A histidine stood out from one helix of this target, an ArsR-family transcription regulator from Lactobacillaceae. Glutamates, a glutamine, a threonine and another histidine surrounded it, forming a largely polar site for a nanobody to cover. Every structure and binding effect described here was predicted from modelled interfaces, and none was measured.

Target sequence: MVSSEEALQEFRETIPIFEVLADERRQQIMIELSQHAQGMTVGELTERMHISQPAVSHQLKTLKERHFVAVEHQGTRNYYRVTFDAPLTQVEHLIHTLKADLELKPYLH

Starting nanobody: EVQLVESGGGLVQAGGSLRLSCVASGITLSGGLNAWYRQPPGNERDWVATIYRDAISYADSVKGRFTVSRDNAKNTLYLQMNSLEPEDTATYYCWDQRNNIWGQGTLVTVSS

Predicted complex (target, then binder):
Amino acid sequence: MVSSEEALQEFRETIPIFEVLADERRQQIMIELSQHAQGMTVGELTERMHISQPAVSHQLKTLKERHFVAVEHQGTRNYYRVTFDAPLTQVEHLIHTLKADLELKPYLH
Amino acid sequence: EVQLVESGGGLVQAGGSLRLSCVASGITLSGGLNAWYRQPPGNERDWVATIYRDAISYADSVKGRFTVSRDNAKNTLYLQMNSLEPEDTATYYCWDQRNNIWGQGTLVTVSS
């Protein structure tokens, strides 16, 4: 069981995940990567996004630091792919918390 | 100083068990998101298990065999690994999301 105060605190802890996902460029990158299970290089992503390669690299750094993408080194090239494992656990927990709070504390009281 | 230190790795026969520990210093693990990852030789770092508050998640490949836990009083994250397979051979890393830090890793080798 959770209190409404605990639910609010968890929501606030999850805000950085939503901030990562709110950027259109990061959304586009994740969609492109999701379509390529073997991963994509920065160059390949740049061709699909029509923005500069430094801009793509910056967004990938953010996604990597927040564990939304992983990188594999093959020779001199880096291949990026989508991973949600840790962020997904946190978002799923928040959803569970919110559903439990609504079920246990009627809205009108 | 802020650091995570893994220990407990080693050589074990297939079917065996190991318990890994990750001791945090300079930071508090309680209430945060912590995870175990592993890096097989020549491959990328793969997710193994996450603990966040009272939620625990596992990669499909380890479900039923591995158990993650956290002792908040000792500021330590654990990974109990049972029924080990050669495919579990990897360097295991603990991760703290809040500070975005990793330990140095501990090598687990599972022989057939």

Numbering runs sequentially along each chain and follows no antibody scheme. Initially, the binder's CDR2 lay against target T89, Q90 and H93, reaching across to E10 and E13. CDR1 touched target A86 and Q90, CDR3 touched H67 and Q90, and the framework met H67, R81 and D85. This design served as the initial running best.

## Round 1

Y52->H + R53->W changed neighbouring CDR2 residues. Both had packed against target E10 and H93. Y52 also touched target Q90 and hydrogen-bonded to E13, with which R53 formed a salt bridge. The variant was predicted to fall far short of the running best, and no reliable complex emerged. Disturbing both links to target E13 may have contributed, but the two effects could not be separated.

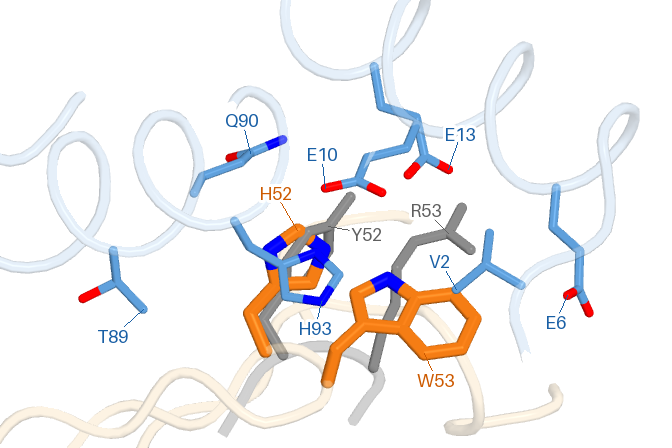
Y52->H + R53->W near target E10, E13, Q90 and H93, with old side chains gray, new ones orange and target residues blue. In every panel, a dashed line is a polar contact in that particular model; the text follows the consensus of the predictions, so the two can differ.

## Round 2

R53->W + A55->W replaced the salt-bridging arginine and a CDR2 alanine that touched target H93. Together they improved predicted binding, and both were carried forward.

W53 packed on target H93, while W55 spanned E92, H93 and H96. Framework N43 gained contact with target H73, including a backbone hydrogen bond. Broad rings lying against histidines plausibly outweighed the lost salt bridge and the lost hydrogen bonds from Y52 to target E13 and from D54 to target H93. Because W53 was tolerated here, suspicion for round 1 shifted toward Y52->H.

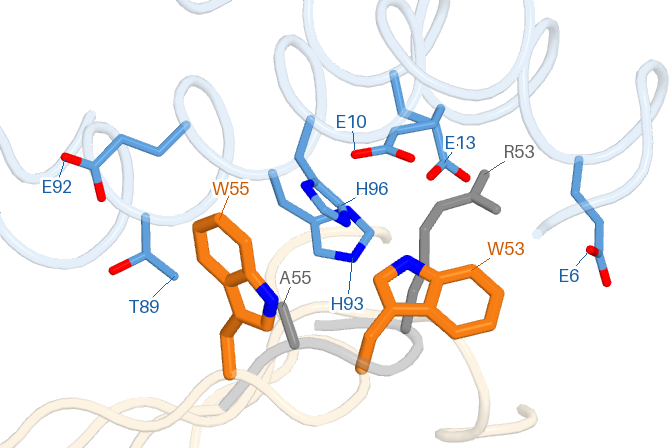
R53->W + A55->W near target E13, E92, H93 and H96.

## Round 3

T50->Y + S57->V altered two CDR2 residues: T50 rested on target A86 and T89, and S57 only grazed T89. The model suggested that binding would be essentially untouched, so neither was kept.

Y50 packed on target D85 and A86, and V57 on T89. Binder W47 and W55 gained contact with target T83 and T89, respectively. A longer list of contacts evidently did not guarantee an advantage.

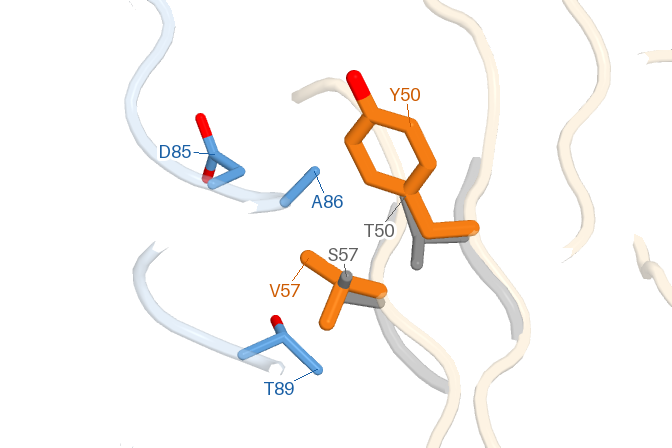
T50->Y + S57->V beside target D85, A86 and T89.

## Round 4

Y52->G + R98->K removed the ring lying on target E10, T89, Q90 and H93 and replaced a CDR3 arginine that formed a salt bridge with E13. Predicted recognition was far poorer than in the running best, with no dependable docking position. Lysine preserved the positive charge, so the gap left by glycine seemed the likelier cause.

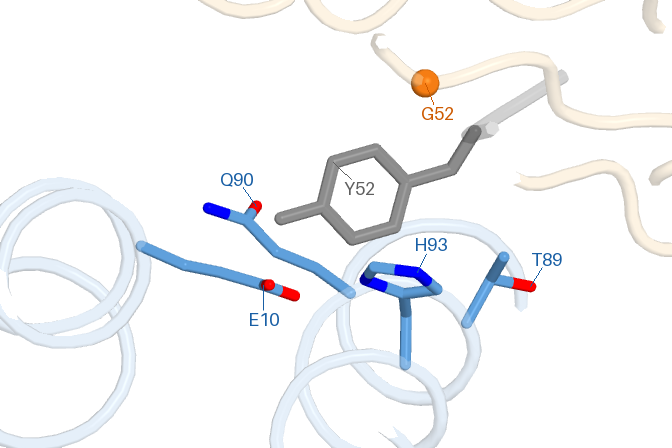
Y52->G near target E10, T89, Q90 and H93.

## Round 5

Y52->F + W55->Y took the hydroxyl off the same tyrosine and shrank the ring covering target E92, H93 and H96. This binder was expected to bind far less avidly than the running best, and it found no convincing placement. Both positions remained aromatic, which suggested that a ring alone was insufficient for at least one of them.

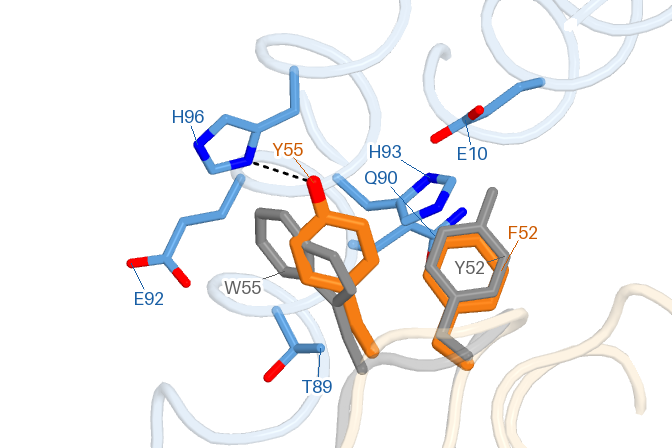
Y52->F + W55->Y near target E10, Q90, E92, H93 and H96.

## Round 6

Y52->F + W95->Y paired that phenylalanine with a change to the CDR3 tryptophan resting on target H67. The complex was predicted to be much looser, and its arrangement was uncertain.

The recurrence of F52 hinted that the hydroxyl mattered in these polar surroundings. However, Y52 had already lost its hydrogen bond to target E13, so the contacts offered no clear explanation, and each partner substitution could also have done harm.

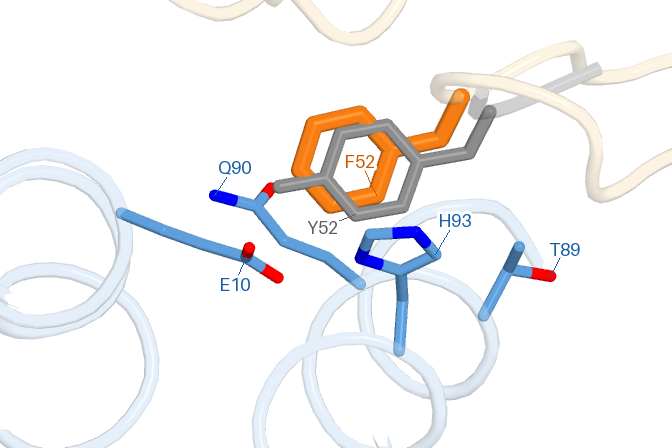
Y52->F near target E10, T89, Q90 and H93.

## Round 7

L33->F + S57->N changed the CDR1 leucine on target A86 and Q90 and the serine that skimmed T89. In the calculations, this binder outperformed the running best and took its place.

F33 kept the leucine's partners, N57 hydrogen-bonded to target T89, and framework W47 gained packing on target T83 and A86. The ring may have covered the small alanine more fully while the amide suited the threonine's hydroxyl, though neither was tested alone.

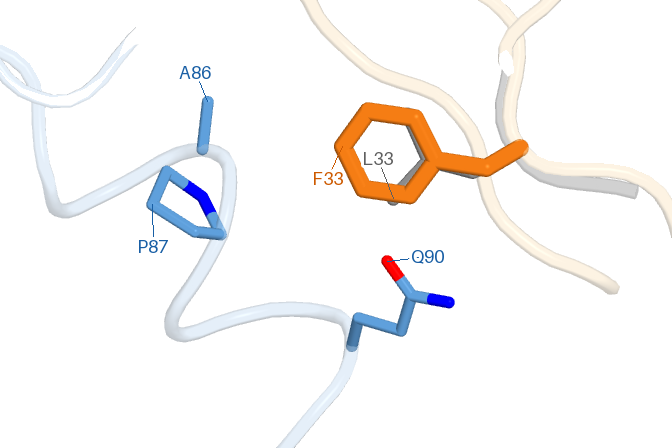
L33->F beside target A86, P87 and Q90.

## Round 8

Y52->G + R98->E stripped the tyrosine from target E10, Q90 and H93 and reversed the charge paired with target E13. These changes severely impaired predicted binding and left no trustworthy complex. Glutamate facing glutamate would be repulsive, but G52 had also fared badly when position 98 stayed positive, so repulsion was not needed to explain the result.

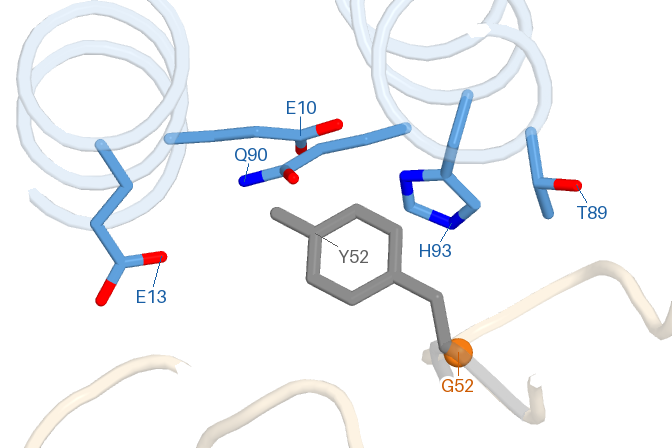
Y52->G, with the variant laid onto the earlier design's pose, near target E10, E13, Q90 and H93.

## Round 9

N57->K + Q97->T replaced two hydrogen-bonding amides, one in CDR2 facing target T89 and one in CDR3 facing Q90. Binding was predicted to be badly compromised, and the model could not place the nanobody reliably. Hydrogen bonds depend on reach, so lysine may have been too long, threonine too short, or both.

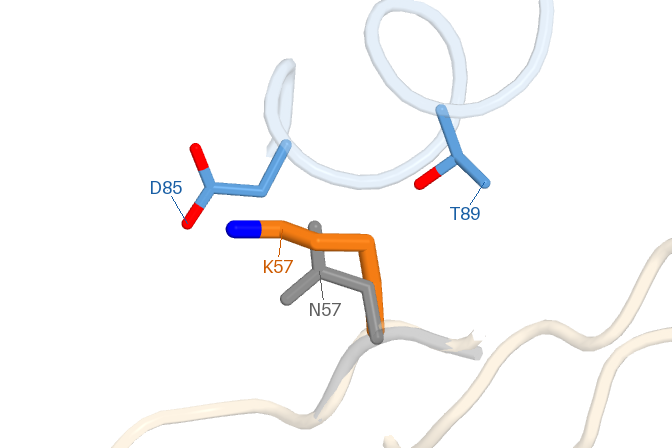
N57->K, with the variant laid onto the earlier design's pose, beside target D85 and T89.

## Round 10

F33->L + W55->S restored the leucine at target A86 and Q90 and removed the large ring from E92, H93 and H96. Computed recognition was poorer than in the running best.

L33 retained both partners, but S55 reached only target H93, and binder W47 lost T83 and A86. A new hydrogen bond from N57 to target E92 apparently could not repay the reduced packing. Since even serine allowed docking here, F52 looked the likelier cause of the collapse in round 5.

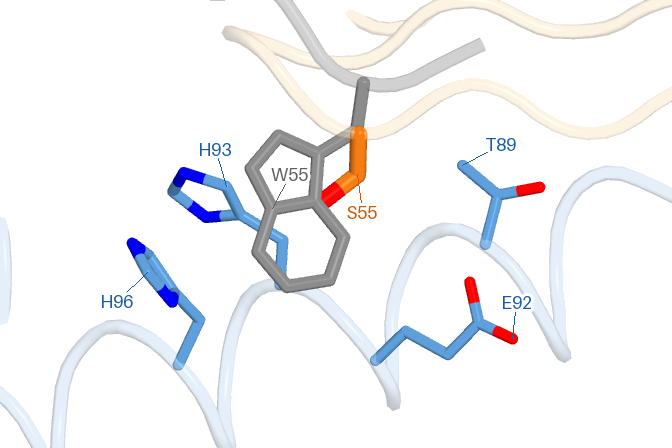
W55->S near target T89, E92, H93 and H96.

## Round 11

F33->N + W95->G removed the aromatic rings that met target A86 and Q90 on one side and H67 on the other. The variant was expected to bind much less avidly than the running best.

N33 hydrogen-bonded to target Q90 and N57 gained packing on T89, but G95 made no lasting contact. Binder Q97 lost its bond to target Q90, W102 left H67, and W47 left T83. The rings probably supported neighbouring contacts as well as their own.

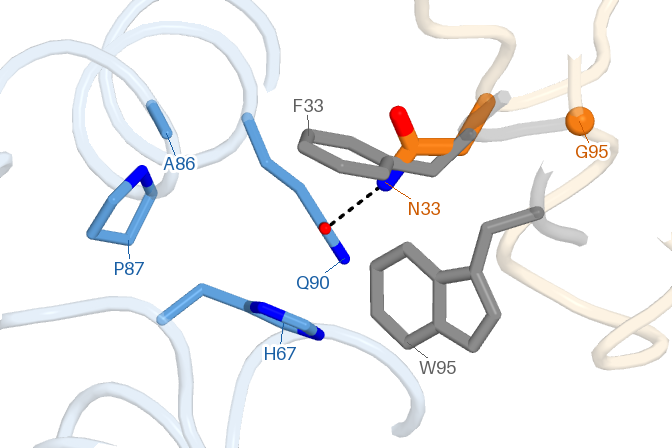
F33->N + W95->G near target H67, A86, P87 and Q90.

## Round 12

N57->T + W95->R changed the asparagine bonded to target T89 and the tryptophan on H67. The modelled complex was far looser and had no well-defined geometry. Tyrosine, glycine and now arginine at position 95 had each accompanied a large loss, consistent with target H67 favouring tryptophan's broad face, although T57 might have shared the blame.

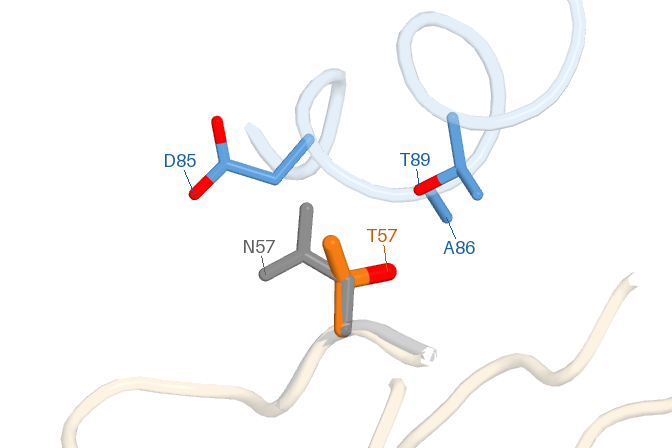
N57->T, with the variant laid onto the earlier design's pose, beside target D85, A86 and T89.

## Round 13

I56->T + Y58->W altered two CDR2 residues that had no persistent contact with the target. The variant was predicted to outperform the running best, and both substitutions were retained.

T56 remained out of contact and W58 only brushed target D85, so the contacts did not explain the gain. An indirect effect on the shape of CDR2 was one possibility.

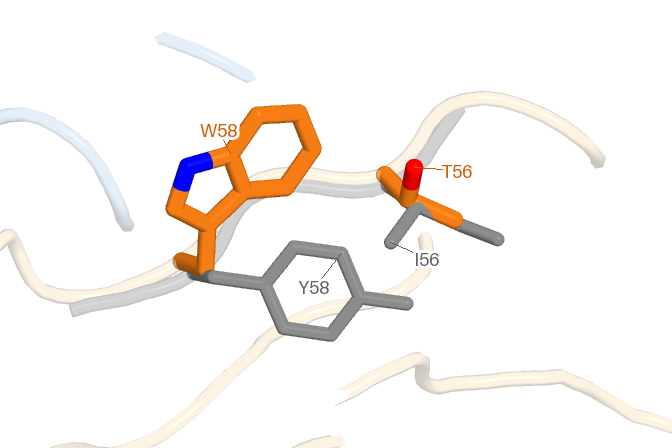
I56->T + Y58->W, with no target residue close enough to be drawn.

## Round 14

F33->G + Y52->H changed the two rings sharing target Q90. F33 also lay on target A86, and Y52 on E10 and H93. The pair sharply weakened predicted binding, and no credible complex formed. Glycine offered no side chain for packing, and histidine probably could not match tyrosine's reach.

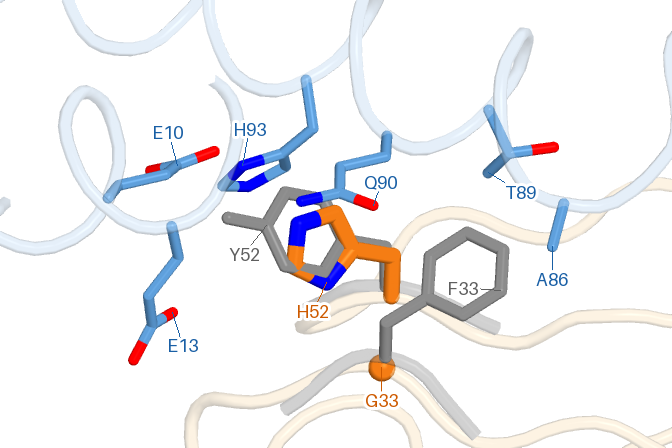
F33->G + Y52->H near target E10, A86, Q90 and H93.

## Round 15

Y52->T + N57->K replaced that tyrosine and the asparagine, which now hydrogen-bonded to both target T89 and the backbone of D85. The calculations indicated heavily compromised binding, without a settled orientation. Threonine kept a hydroxyl but lacked the ring that presented it, while lysine probably fitted the asparagine's short-range bonds poorly.

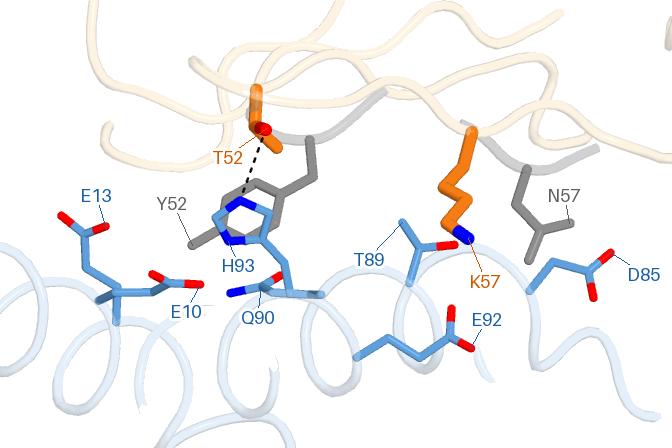
Y52->T + N57->K near target E10, D85, T89, Q90 and H93.

## Round 16

F33->L + Y52->R exchanged the rings on target A86 and Q90 and on E10, Q90 and H93. Predicted recognition was far poorer than in the running best, and docking was unreliable. L33 had been compatible with docking before, which pointed toward R52. Even near glutamates, a positive charge seemed unable to replace tyrosine's fit.

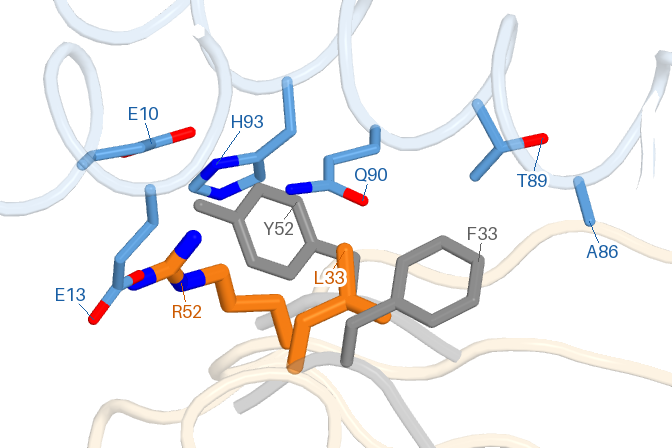
F33->L + Y52->R near target E10, E13, A86, Q90 and H93.

## The resulting design

The round 13 design was the best overall, carrying L33->F + R53->W + A55->W + I56->T + S57->N + Y58->W. Its interface was modelled with confidence, and its predicted binding was far better than that of the starting nanobody.

Final nanobody: EVQLVESGGGLVQAGGSLRLSCVASGITLSGGFNAWYRQPPGNERDWVATIYWDWTNWADSVKGRFTVSRDNAKNTLYLQMNSLEPEDTATYYCWDQRNNIWGQGTLVTVSS

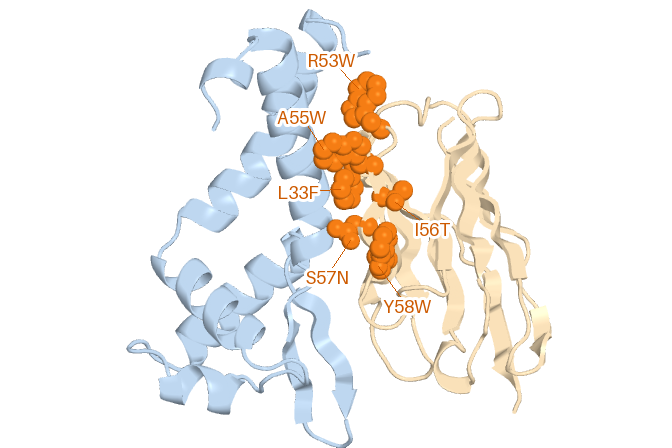
The whole final complex, with the target pale blue, the binder pale orange and side chains that differ from the start shown as orange spheres.

## What the target wanted

The predictions favoured broad aromatic side chains around the target's histidines. Binder Y52 lay on target E10, Q90 and H93, W53 on V2, E6 and H93, and W55 on E92, H93 and H96. Binder Y37, W95 and W102 gathered at target H67, while F33 and W47 shared A86.

Polar side chains of suitable reach completed the modelled interface: binder N57 bonded to target T89 and the D85 backbone, and Q97 to target Q90. Binder E44, D46 and R98 formed salt bridges with target K64, R81 and E13, respectively. Binder D60 sat near the like-charged target D85, an untested possible liability.

Because substitutions always came in pairs, individual preferences remained inferences. The predictions argued most consistently against replacing Y52, even with phenylalanine, or W95. They also discouraged shrinking F33 or W55 and placing lysine at position 57. Overall, they favoured keeping those rings and adding close packing around target H93, even at the cost of a salt bridge.